# Changing a minibinder against a DUF7674 protein, residue by residue

The target is a DUF7674 domain-containing protein from Actinomadura.

Target sequence: MQEIGDVDALKERLWHEFPEARAGIEELERREREFFLEYGEALFVGVYDYISEIFWWEVFEPALRRGDDGLIDRCARFVEVLLGSSSELIREAVDIRVVSHLERWPVVLGFAGPRLHAKLVP

Starting binder sequence: MSLEEAAALAERIFEEAEREAERGAEERRRHGRKPPRYYLYEQIVDQYDDLRYWVRRGDPSKVERHVEDILRNWRRARRA

The predicted pose of the binder on its target:
């Protein structure tokens, strides 16, 4: 299980594992460039943005809505990796921005690895 | 400032951020783009949802951190 330890690793892993994420990643990068060009300072698009805006809203939630079991399985594997991150910020973000939603999707229990399962069935 | 005062301020900032995010969305509809300062208000909206989550979980250190993050982005949005 390969660890994701910062925003750059997270972004790179999303790009490679989820083609569906690519347009959203490019949009967030465009916002950073626009902000810098306009104001001369960083917007700081971070872990919360990539996990919420990209992974949850553009990949996992749509997969759940349409019942795409193959993608749901890959997303559950990705959540397992994020919950095992050495970064408290990454673990926190996936908990609040993804796991919190999954409480309403019982189908996910069939795909959950041990860390996610423990969060969903305390 | 007390945690209660900070939370009340964060709620007022959230209400401003919702209005500003909606203005940014209108600007994009009318002109095809929006000034990038609106991205800070969108981040504040998300940060406030996180704050409320940690209030419900009873984690004061995460509550305090999210209040500080909201204030930082708000000050940036005001000067942008």
């Amino acid at each position: 299980m390969q660890e994701i330890g910062d925003v750059d690793a997270l972004k790179e892993r999303l790009w490679h594992e989820f083609p569906e994420a690519r347009a959203g990643i490019e949009e967030l990068e465009r916002r950073e460039r626009e902000f810098f060009l306009e104001y001369g300072e960083a917007l700081f698009v971070g872990v919360y943005d990539y996990i919420s805006e990209i992974f949850w809203w553009e990949v996992f939630e749509p997969a759940l809505r349409r019942g795409d079991d193959g993608l749901i399985d890959r997303c559950a594997r990705f959540v397992e990796v994020l919950l095992g991150s050495s970064s408290e910020l990454i673990r926190e973000a996936v908990d609040i921005r993804v796991v919190s939603h999954l409480e309403r999707w019982p189908v996910v229990l069939g795909f959950a690895g041990p860390r996610l399962h423990a969060k969903l069935v305390p | 400032m007390s945690l209660e005062e900070a939370a009340a301020l964060a709620e007022r900032i959230f209400e401003e951020a919702e209005r500003e995010a909606e203005r940014g969305a209108e600007e994009r509809r009318r002109h095809g783009r929006k000034p990038p300062r609106y991205y800070l208000y969108e981040q504040i909206v998300d940060q406030y949802d996180d704050l409320r989550y940690w209030v419900r979980r009873g984690d004061p250190s995460k509550v305090e951190r999210h209040v500080e993050d909201i204030l930082r982005n708000w000050r940036r949005a005001r000067r942008a």

All structures and binding effects here come from computer modelling of the interface, not from measurement.

## 1. p.Gln47Ala and p.Ala80Ser

The starting binder is the first working design. Its Gln47, in helix 2, grazes target Arg97, and its terminal Ala80 rests on target Tyr39. Changing them to alanine and serine is computed to be unfavorable.

Both contacts persist, while binder Arg28 comes near the like-charged target Arg31. That repulsion or serine's polarity may contribute, but the two changes cannot be separated.

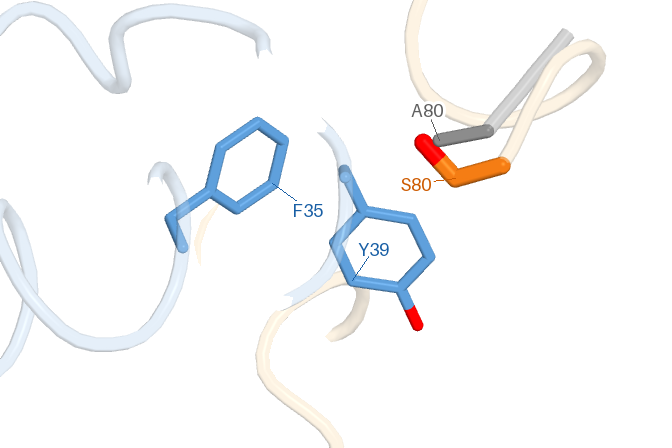
Binder change p.Ala80Ser with target Phe35 and Tyr39, with the old side chain in gray, the new one in orange and target residues in blue. In every panel, a dashed line is a polar contact in that particular model; the description keeps to bonds found in a majority of the models.

## 2. p.Pro36Leu and p.Asp50Gln

In helix 2, binder Pro36 nestles among target Glu34, Phe35, Glu38 and Tyr39. Binder Asp50 lies against target Tyr48 and Ile96 and forms a salt bridge with Arg97. Predicted affinity is far lower for this mutant.

The model cannot place it reliably. Losing the compact proline ring, the charge pair or both could be responsible.

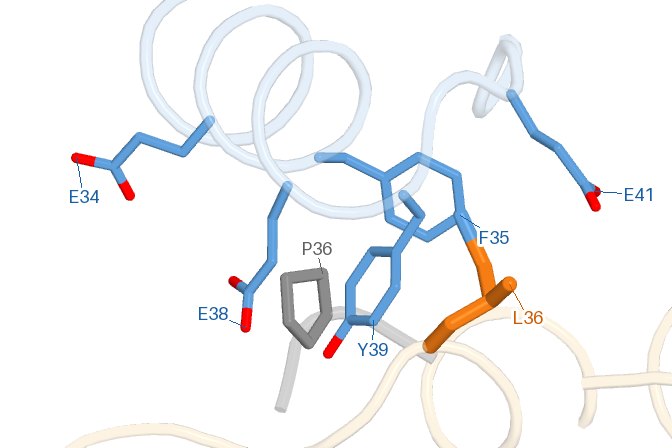
Binder change p.Pro36Leu with target Glu34, Phe35, Glu38, Tyr39 and Glu41.

## 3. p.Gln43Trp

Binder Gln43, in helix 2, hydrogen-bonds to the backbone of target Phe44. With tryptophan here, the mutant scores far below the working design.

No dependable arrangement of the complex emerges. The large, rigid indole may be too bulky for a site so near the target's backbone.

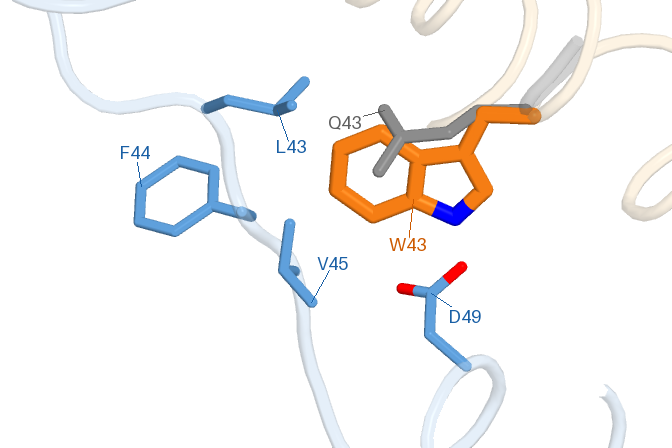
Binder change p.Gln43Trp with target Leu43, Phe44, Val45 and Asp49.

## 4. p.Arg28Glu and p.Leu40Tyr

Binder Arg28, in helix 1, sits near the like-charged target Arg30, while binder Leu40, in helix 2, touches target Phe35 and Leu43. Together, the changes are predicted to diminish binding sharply.

The mutant's position on the target is uncertain. Glutamate should in principle relieve the repulsion, so suspicion falls on the bulky tyrosine in a hydrophobic contact, though this pair does not isolate it.

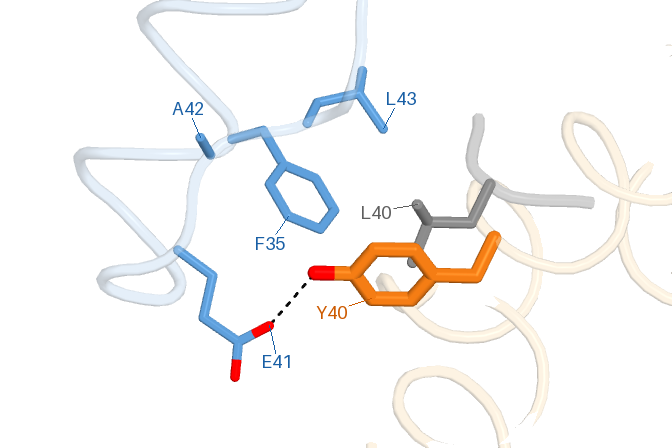
Binder change p.Leu40Tyr with target Phe35, Glu41, Ala42 and Leu43.

## 5. p.Trp54Tyr and p.Ala80Arg

Binder Trp54, in helix 2, leans on target Glu92 and Ile96, and binder Ala80 meets target Tyr39. The mutant scores below the working design.

Both new residues keep those partners, but target Tyr39 loses its packing with binder Pro36 and its hydrogen bond from the backbone of binder Arg37. The long arginine may disturb that corner, or the smaller ring at position 54 may cover less surface.

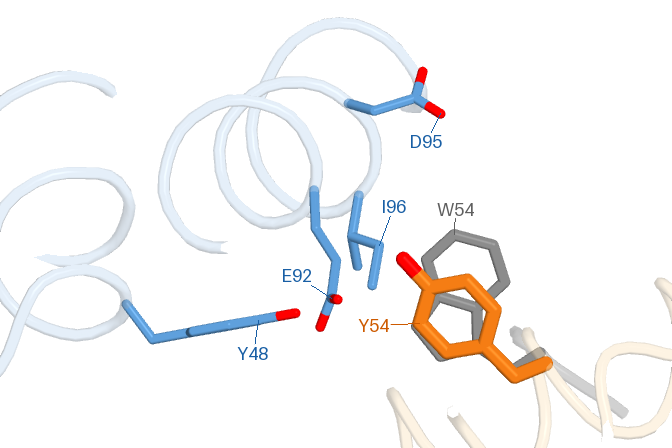
Binder change p.Trp54Tyr with target Tyr48, Glu92, Asp95 and Ile96.

## 6. p.Gln43Val and p.Asp46Glu

Binder Gln43 bonds to the backbone of target Phe44. One turn along, binder Asp46 lies near the acidic target residues Asp49 and Glu53. This pair of changes is computed to be strongly unfavorable.

The modelled complex is too uncertain to show contacts. Valine cannot make the side-chain hydrogen bond and suits helices poorly, while glutamate keeps a negative charge beside an acidic patch. Either could matter.

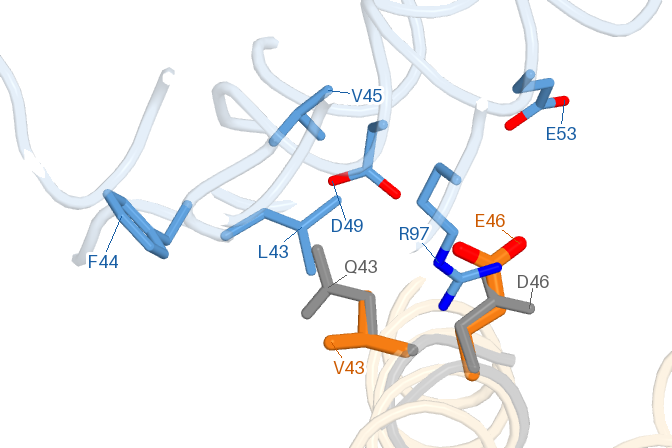
Binder changes p.Asp46Glu and p.Gln43Val with target Leu43, Phe44, Val45, Asp49, Glu53 and Arg97.

## 7. p.Glu42Gln and p.Asp50Tyr

Binder Glu42, in helix 2, only brushes target Arg31, whereas binder Asp50 pairs with target Arg97 beside Tyr48 and Ile96. Predicted affinity is much lower after these changes.

The model finds no convincing placement. Both mutants that replace Asp50 fare badly, which suggests that its salt bridge matters, although each carries a second change.

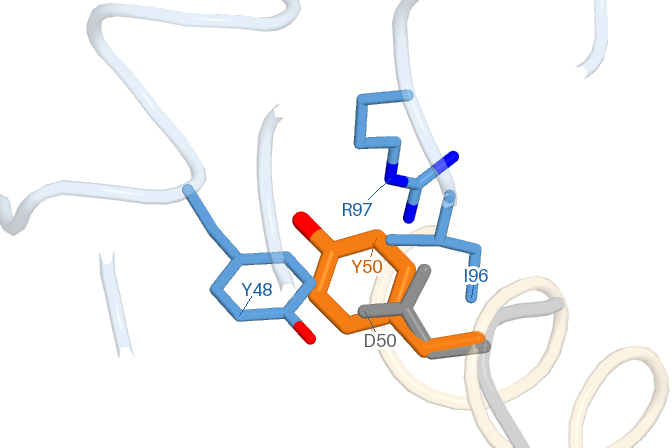
Binder change p.Asp50Tyr, laid onto the earlier design's pose, with target Tyr48, Ile96 and Arg97.

## 8. p.Arg33His and p.Glu68Ala

Binder Arg33, in a loop, forms a salt bridge with target Glu34. Binder Glu68, in helix 3, has no lasting target partner. The mutant scores about level with the working design, and neither change is kept.

His33 only skims target Glu34, and binder Arg28 approaches target Arg31. The loop's salt bridge appears dispensable, unless removing Glu68 offsets its loss.

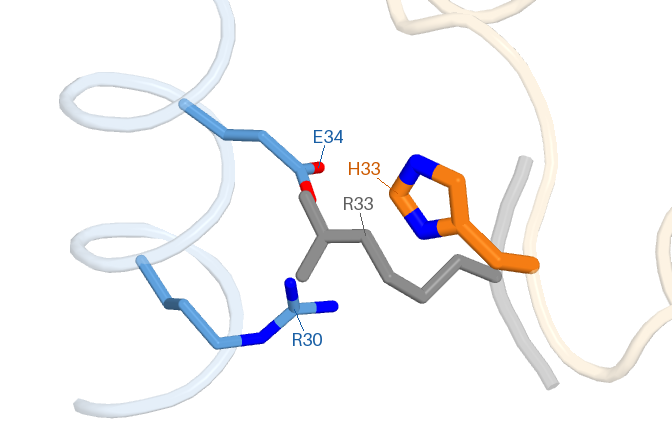
Binder change p.Arg33His with target Arg30 and Glu34.

## 9. p.Leu40Phe

Binder Leu40 fits against target Phe35 and Leu43. Phenylalanine here, with no other change, is predicted to diminish binding greatly.

No trustworthy binding geometry results. Since both side chains are hydrophobic, shape is the likely problem: a broad, flat ring may not fit where leucine does.

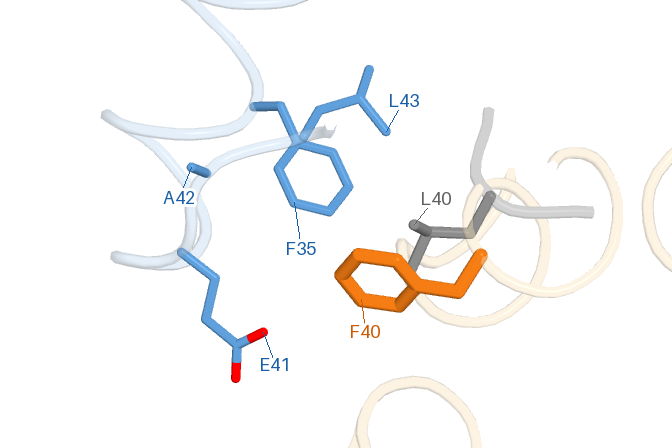
Binder change p.Leu40Phe with target Phe35, Glu41, Ala42 and Leu43.

## 10. p.Arg76Asp

From helix 3, binder Arg76 makes a salt bridge with target Glu41 and a hydrogen bond to the backbone of target Ala42. Reversing its charge is computed to be highly unfavorable.

The mutant cannot be positioned with confidence. Aspartate cannot donate that hydrogen bond and probably repels target Glu41.

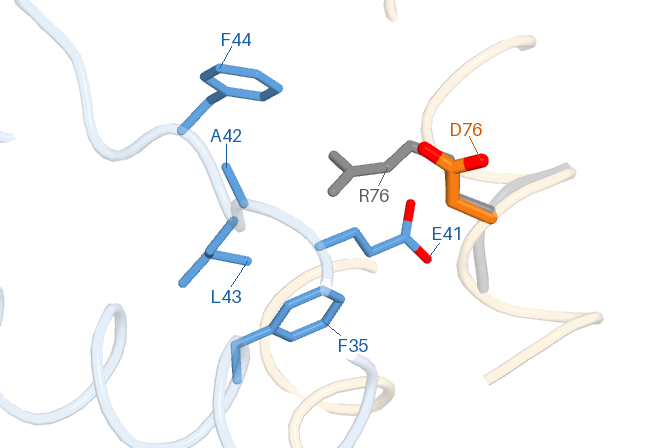
Binder change p.Arg76Asp, laid onto the earlier design's pose, with target Phe35, Glu41, Ala42, Leu43 and Phe44.

## 11. p.Gln43Leu and p.Lys62Ser

Binder Gln43 bonds to target Phe44, while binder Lys62, in helix 3, pairs with target Glu88 and lies along Glu92. This mutant scores far below the working design.

Its docking is unresolved. Serine gives up a positive charge beside acidic residues, and branched leucine may fit poorly, but their shares of the loss are unknown.

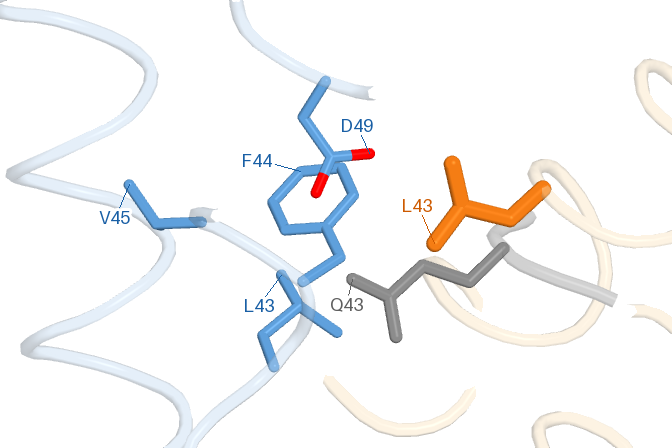
Binder change p.Gln43Leu with target Leu43, Phe44, Val45 and Asp49.

## 12. p.Gln43Met and p.His66Lys

Binder Gln43, the partner of target Phe44, changes alongside His66 of helix 3, which lightly touches target Tyr48 and Glu92. Predicted affinity is higher, and both changes enter the working design.

Met43 trades the hydrogen bond for packing against target Leu43, and Lys66 just grazes target Tyr48. Binder Arg76 adds a hydrogen bond to the backbone of target Leu43 and contact with Phe44. Flexible, unbranched methionine may fit where tryptophan, valine and leucine do not, though Lys66 could also contribute.

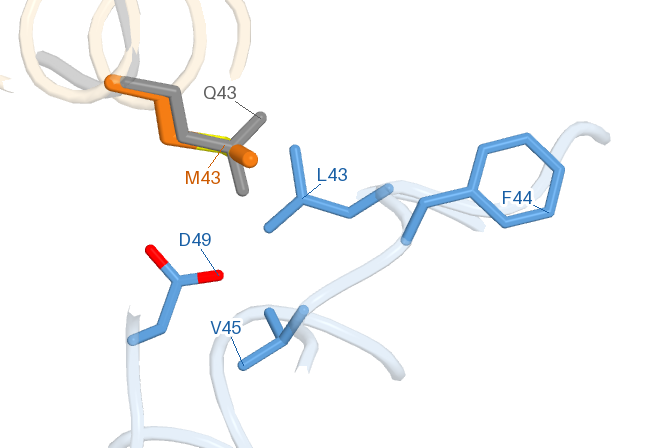
Binder change p.Gln43Met with target Leu43, Phe44, Val45 and Asp49.

## 13. p.Arg76Glu

Binder Arg76 now pairs with target Glu41, bonds to the backbone of target Ala42 and Leu43, and touches Phe44. Glutamate in its place is predicted to diminish binding severely.

The model offers no reliable complex. Glutamate's extra length over aspartate brings no rescue, which points to negative charge as the problem.

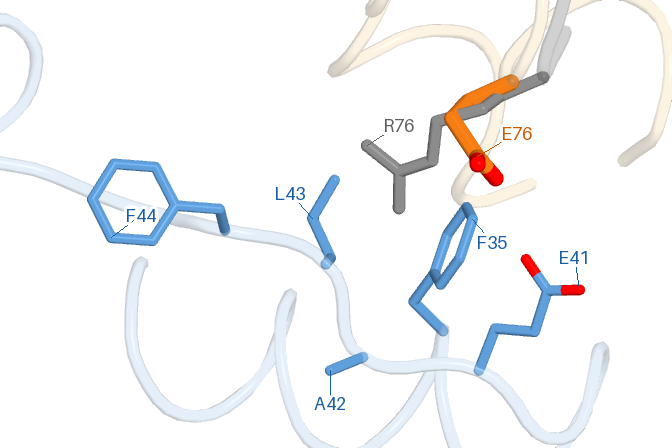
Binder change p.Arg76Glu with target Phe35, Glu41, Ala42, Leu43 and Phe44.

## 14. p.Ala80His

At the binder's tip, Ala80 rests on target Tyr39. Histidine is computed to be favorable and joins the working design.

His80 keeps that contact and hydrogen-bonds to target Glu41, while the binder's own Tyr39 gains a hydrogen bond to target Arg30. This change stands alone, so the credit is its own. The ring probably helps by combining packing with a polar reach that alanine lacks.

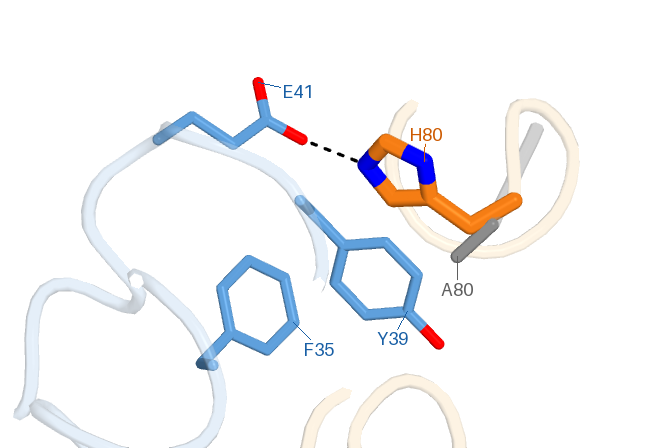
Binder change p.Ala80His with target Phe35, Tyr39 and Glu41.

## 15. p.Arg37Tyr and p.Arg76Met

Binder Arg37, in helix 2, holds target Tyr39 through packing and a backbone hydrogen bond. Binder Arg76 engages target Ala42, Leu43 and Phe44, with no salt bridge evident in the current model. Predicted affinity is essentially unchanged, so the working design stays as it is.

Tyr37 preserves the old contacts, and Met76 settles against target Phe35. Hydrophobic packing may compensate for the lost hydrogen bonds, so position 76 does not seem to require a positive charge here.

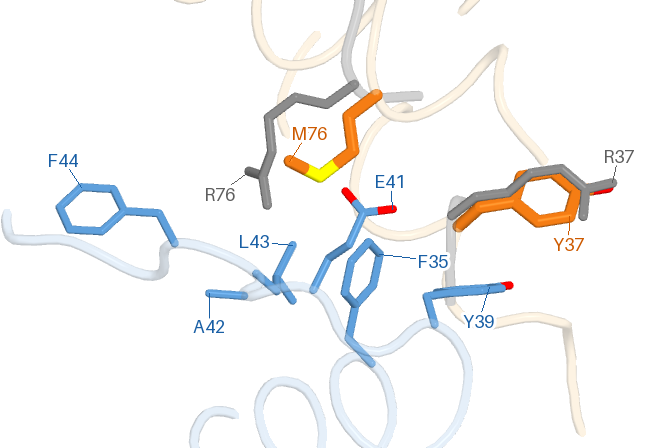
Binder changes p.Arg76Met and p.Arg37Tyr with target Phe35, Tyr39, Glu41, Ala42, Leu43 and Phe44.

## 16. p.Pro36Asn and p.Arg76Phe

Binder Pro36 sits among target Glu34, Phe35, Glu38 and Tyr39, and binder Arg76 grips the target loop from Ala42 to Phe44. The mutant scores far below the working design.

Asn36 touches target Phe35 and hydrogen-bonds to Glu38, while Phe76 meets target Phe35, Tyr39 and Glu41. Binder Tyr39 loses its hydrogen bonds to target Arg30 and Glu34. The new contacts apparently cannot make up for those lost, though neither change is isolated.

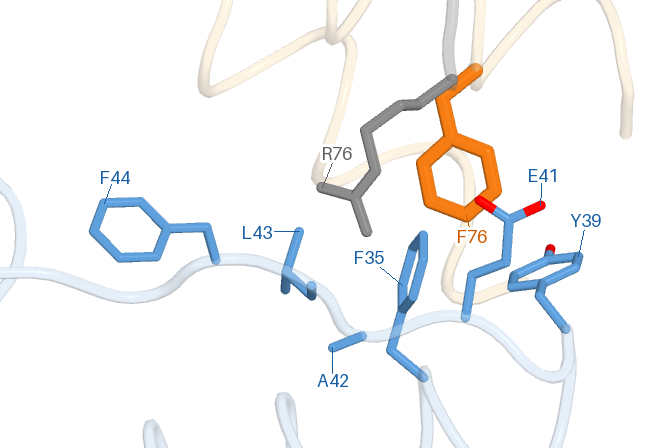
Binder change p.Arg76Phe with target Phe35, Tyr39, Glu41, Ala42, Leu43 and Phe44.

## 17. p.Leu40Ile and p.Arg65Tyr

Binder Leu40 spans target Phe35 and Leu43, and binder Arg65, in helix 3, forms a salt bridge with target Glu92. The combination is computed to be very unfavorable.

Ile40 retains only target Phe35, and Tyr65 finds no stable partner, although binder Lys62 takes up a bridge to target Glu92. Binder Pro36 loses target Tyr39, and binder Tyr39 loses its bond to target Arg30. Isoleucine's different branching may loosen the packing, but the loss of Arg65 may also count.

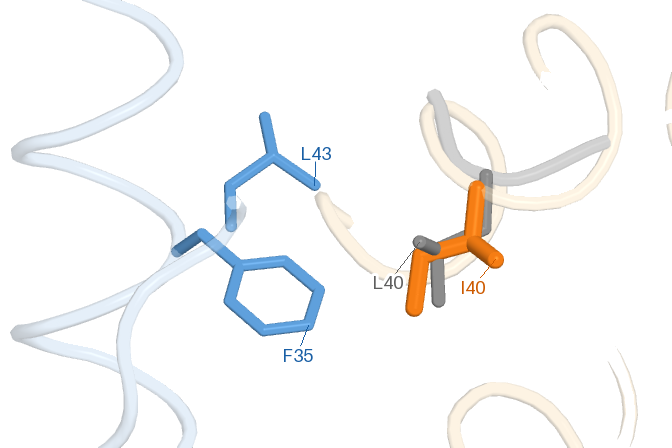
Binder change p.Leu40Ile with target Phe35 and Leu43.

## 18. p.Arg37Tyr and p.His80Leu

Binder Arg37 and His80 both lie against target Tyr39, and His80 also hydrogen-bonds to target Glu41. The changes are predicted to boost binding, and both are kept.

Tyr37 maintains the packing and backbone hydrogen bond. Leu80 gives up the bond to target Glu41 but touches target Phe35 as well as Tyr39, and binder Arg76 also reaches Phe35. Fuller cover of this aromatic patch is the likely benefit. Since p.Arg37Tyr also appears in a neutral mutant, leucine is the more plausible source, but it is never tested alone.

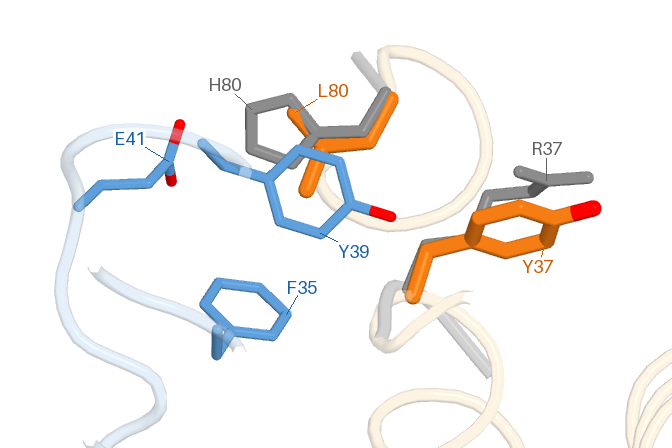
Binder changes p.His80Leu and p.Arg37Tyr with target Phe35, Tyr39 and Glu41.

## The final design

Mutant 18 is the best overall, carrying p.Arg37Tyr, p.Gln43Met, p.His66Lys and p.Ala80Leu relative to the start. Its predicted affinity is far higher than the starting binder's, and its interface is modelled with confidence.

Final binder sequence: MSLEEAAALAERIFEEAEREAERGAEERRRHGRKPPYYYLYEMIVDQYDDLRYWVRRGDPSKVERKVEDILRNWRRARRL

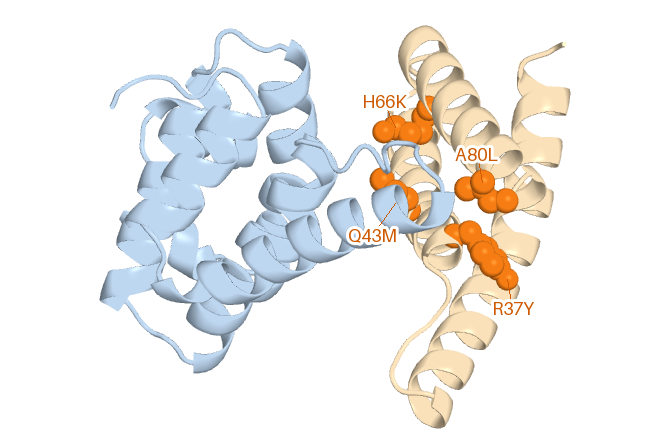
The final complex, with the target in pale blue, the binder in pale orange and side chains that differ from the start as orange spheres.

## What this target wants from a binder

The predictions favor closely fitted hydrophobic cover of target Phe35, Tyr39 and Leu43. On the binder, that means proline at 36, leucine at 40, flexible methionine at 43, and leucine or histidine at 80. Position 37 bonds through its backbone and accepts arginine or tyrosine, while binder Tyr39 hydrogen-bonds to target Arg30 and Glu34.

Binder Tyr53 and Trp54 supply aromatic cover for target Ile96. The favored designs also keep complementary charges: binder Asp50 with target Arg97, binder Lys62 with target Glu88, and binder Arg76 and Arg79 with target Glu41. Of these binder residues, only Arg76 is changed alone, and methionine can replace it when paired with Tyr37.

The predictions most clearly disfavor an acidic residue at binder position 76, phenylalanine at 40 and tryptophan at 43. Paired changes also argue, less directly, against tyrosine or isoleucine at 40, branched side chains at 43, and replacing Pro36 or Asp50.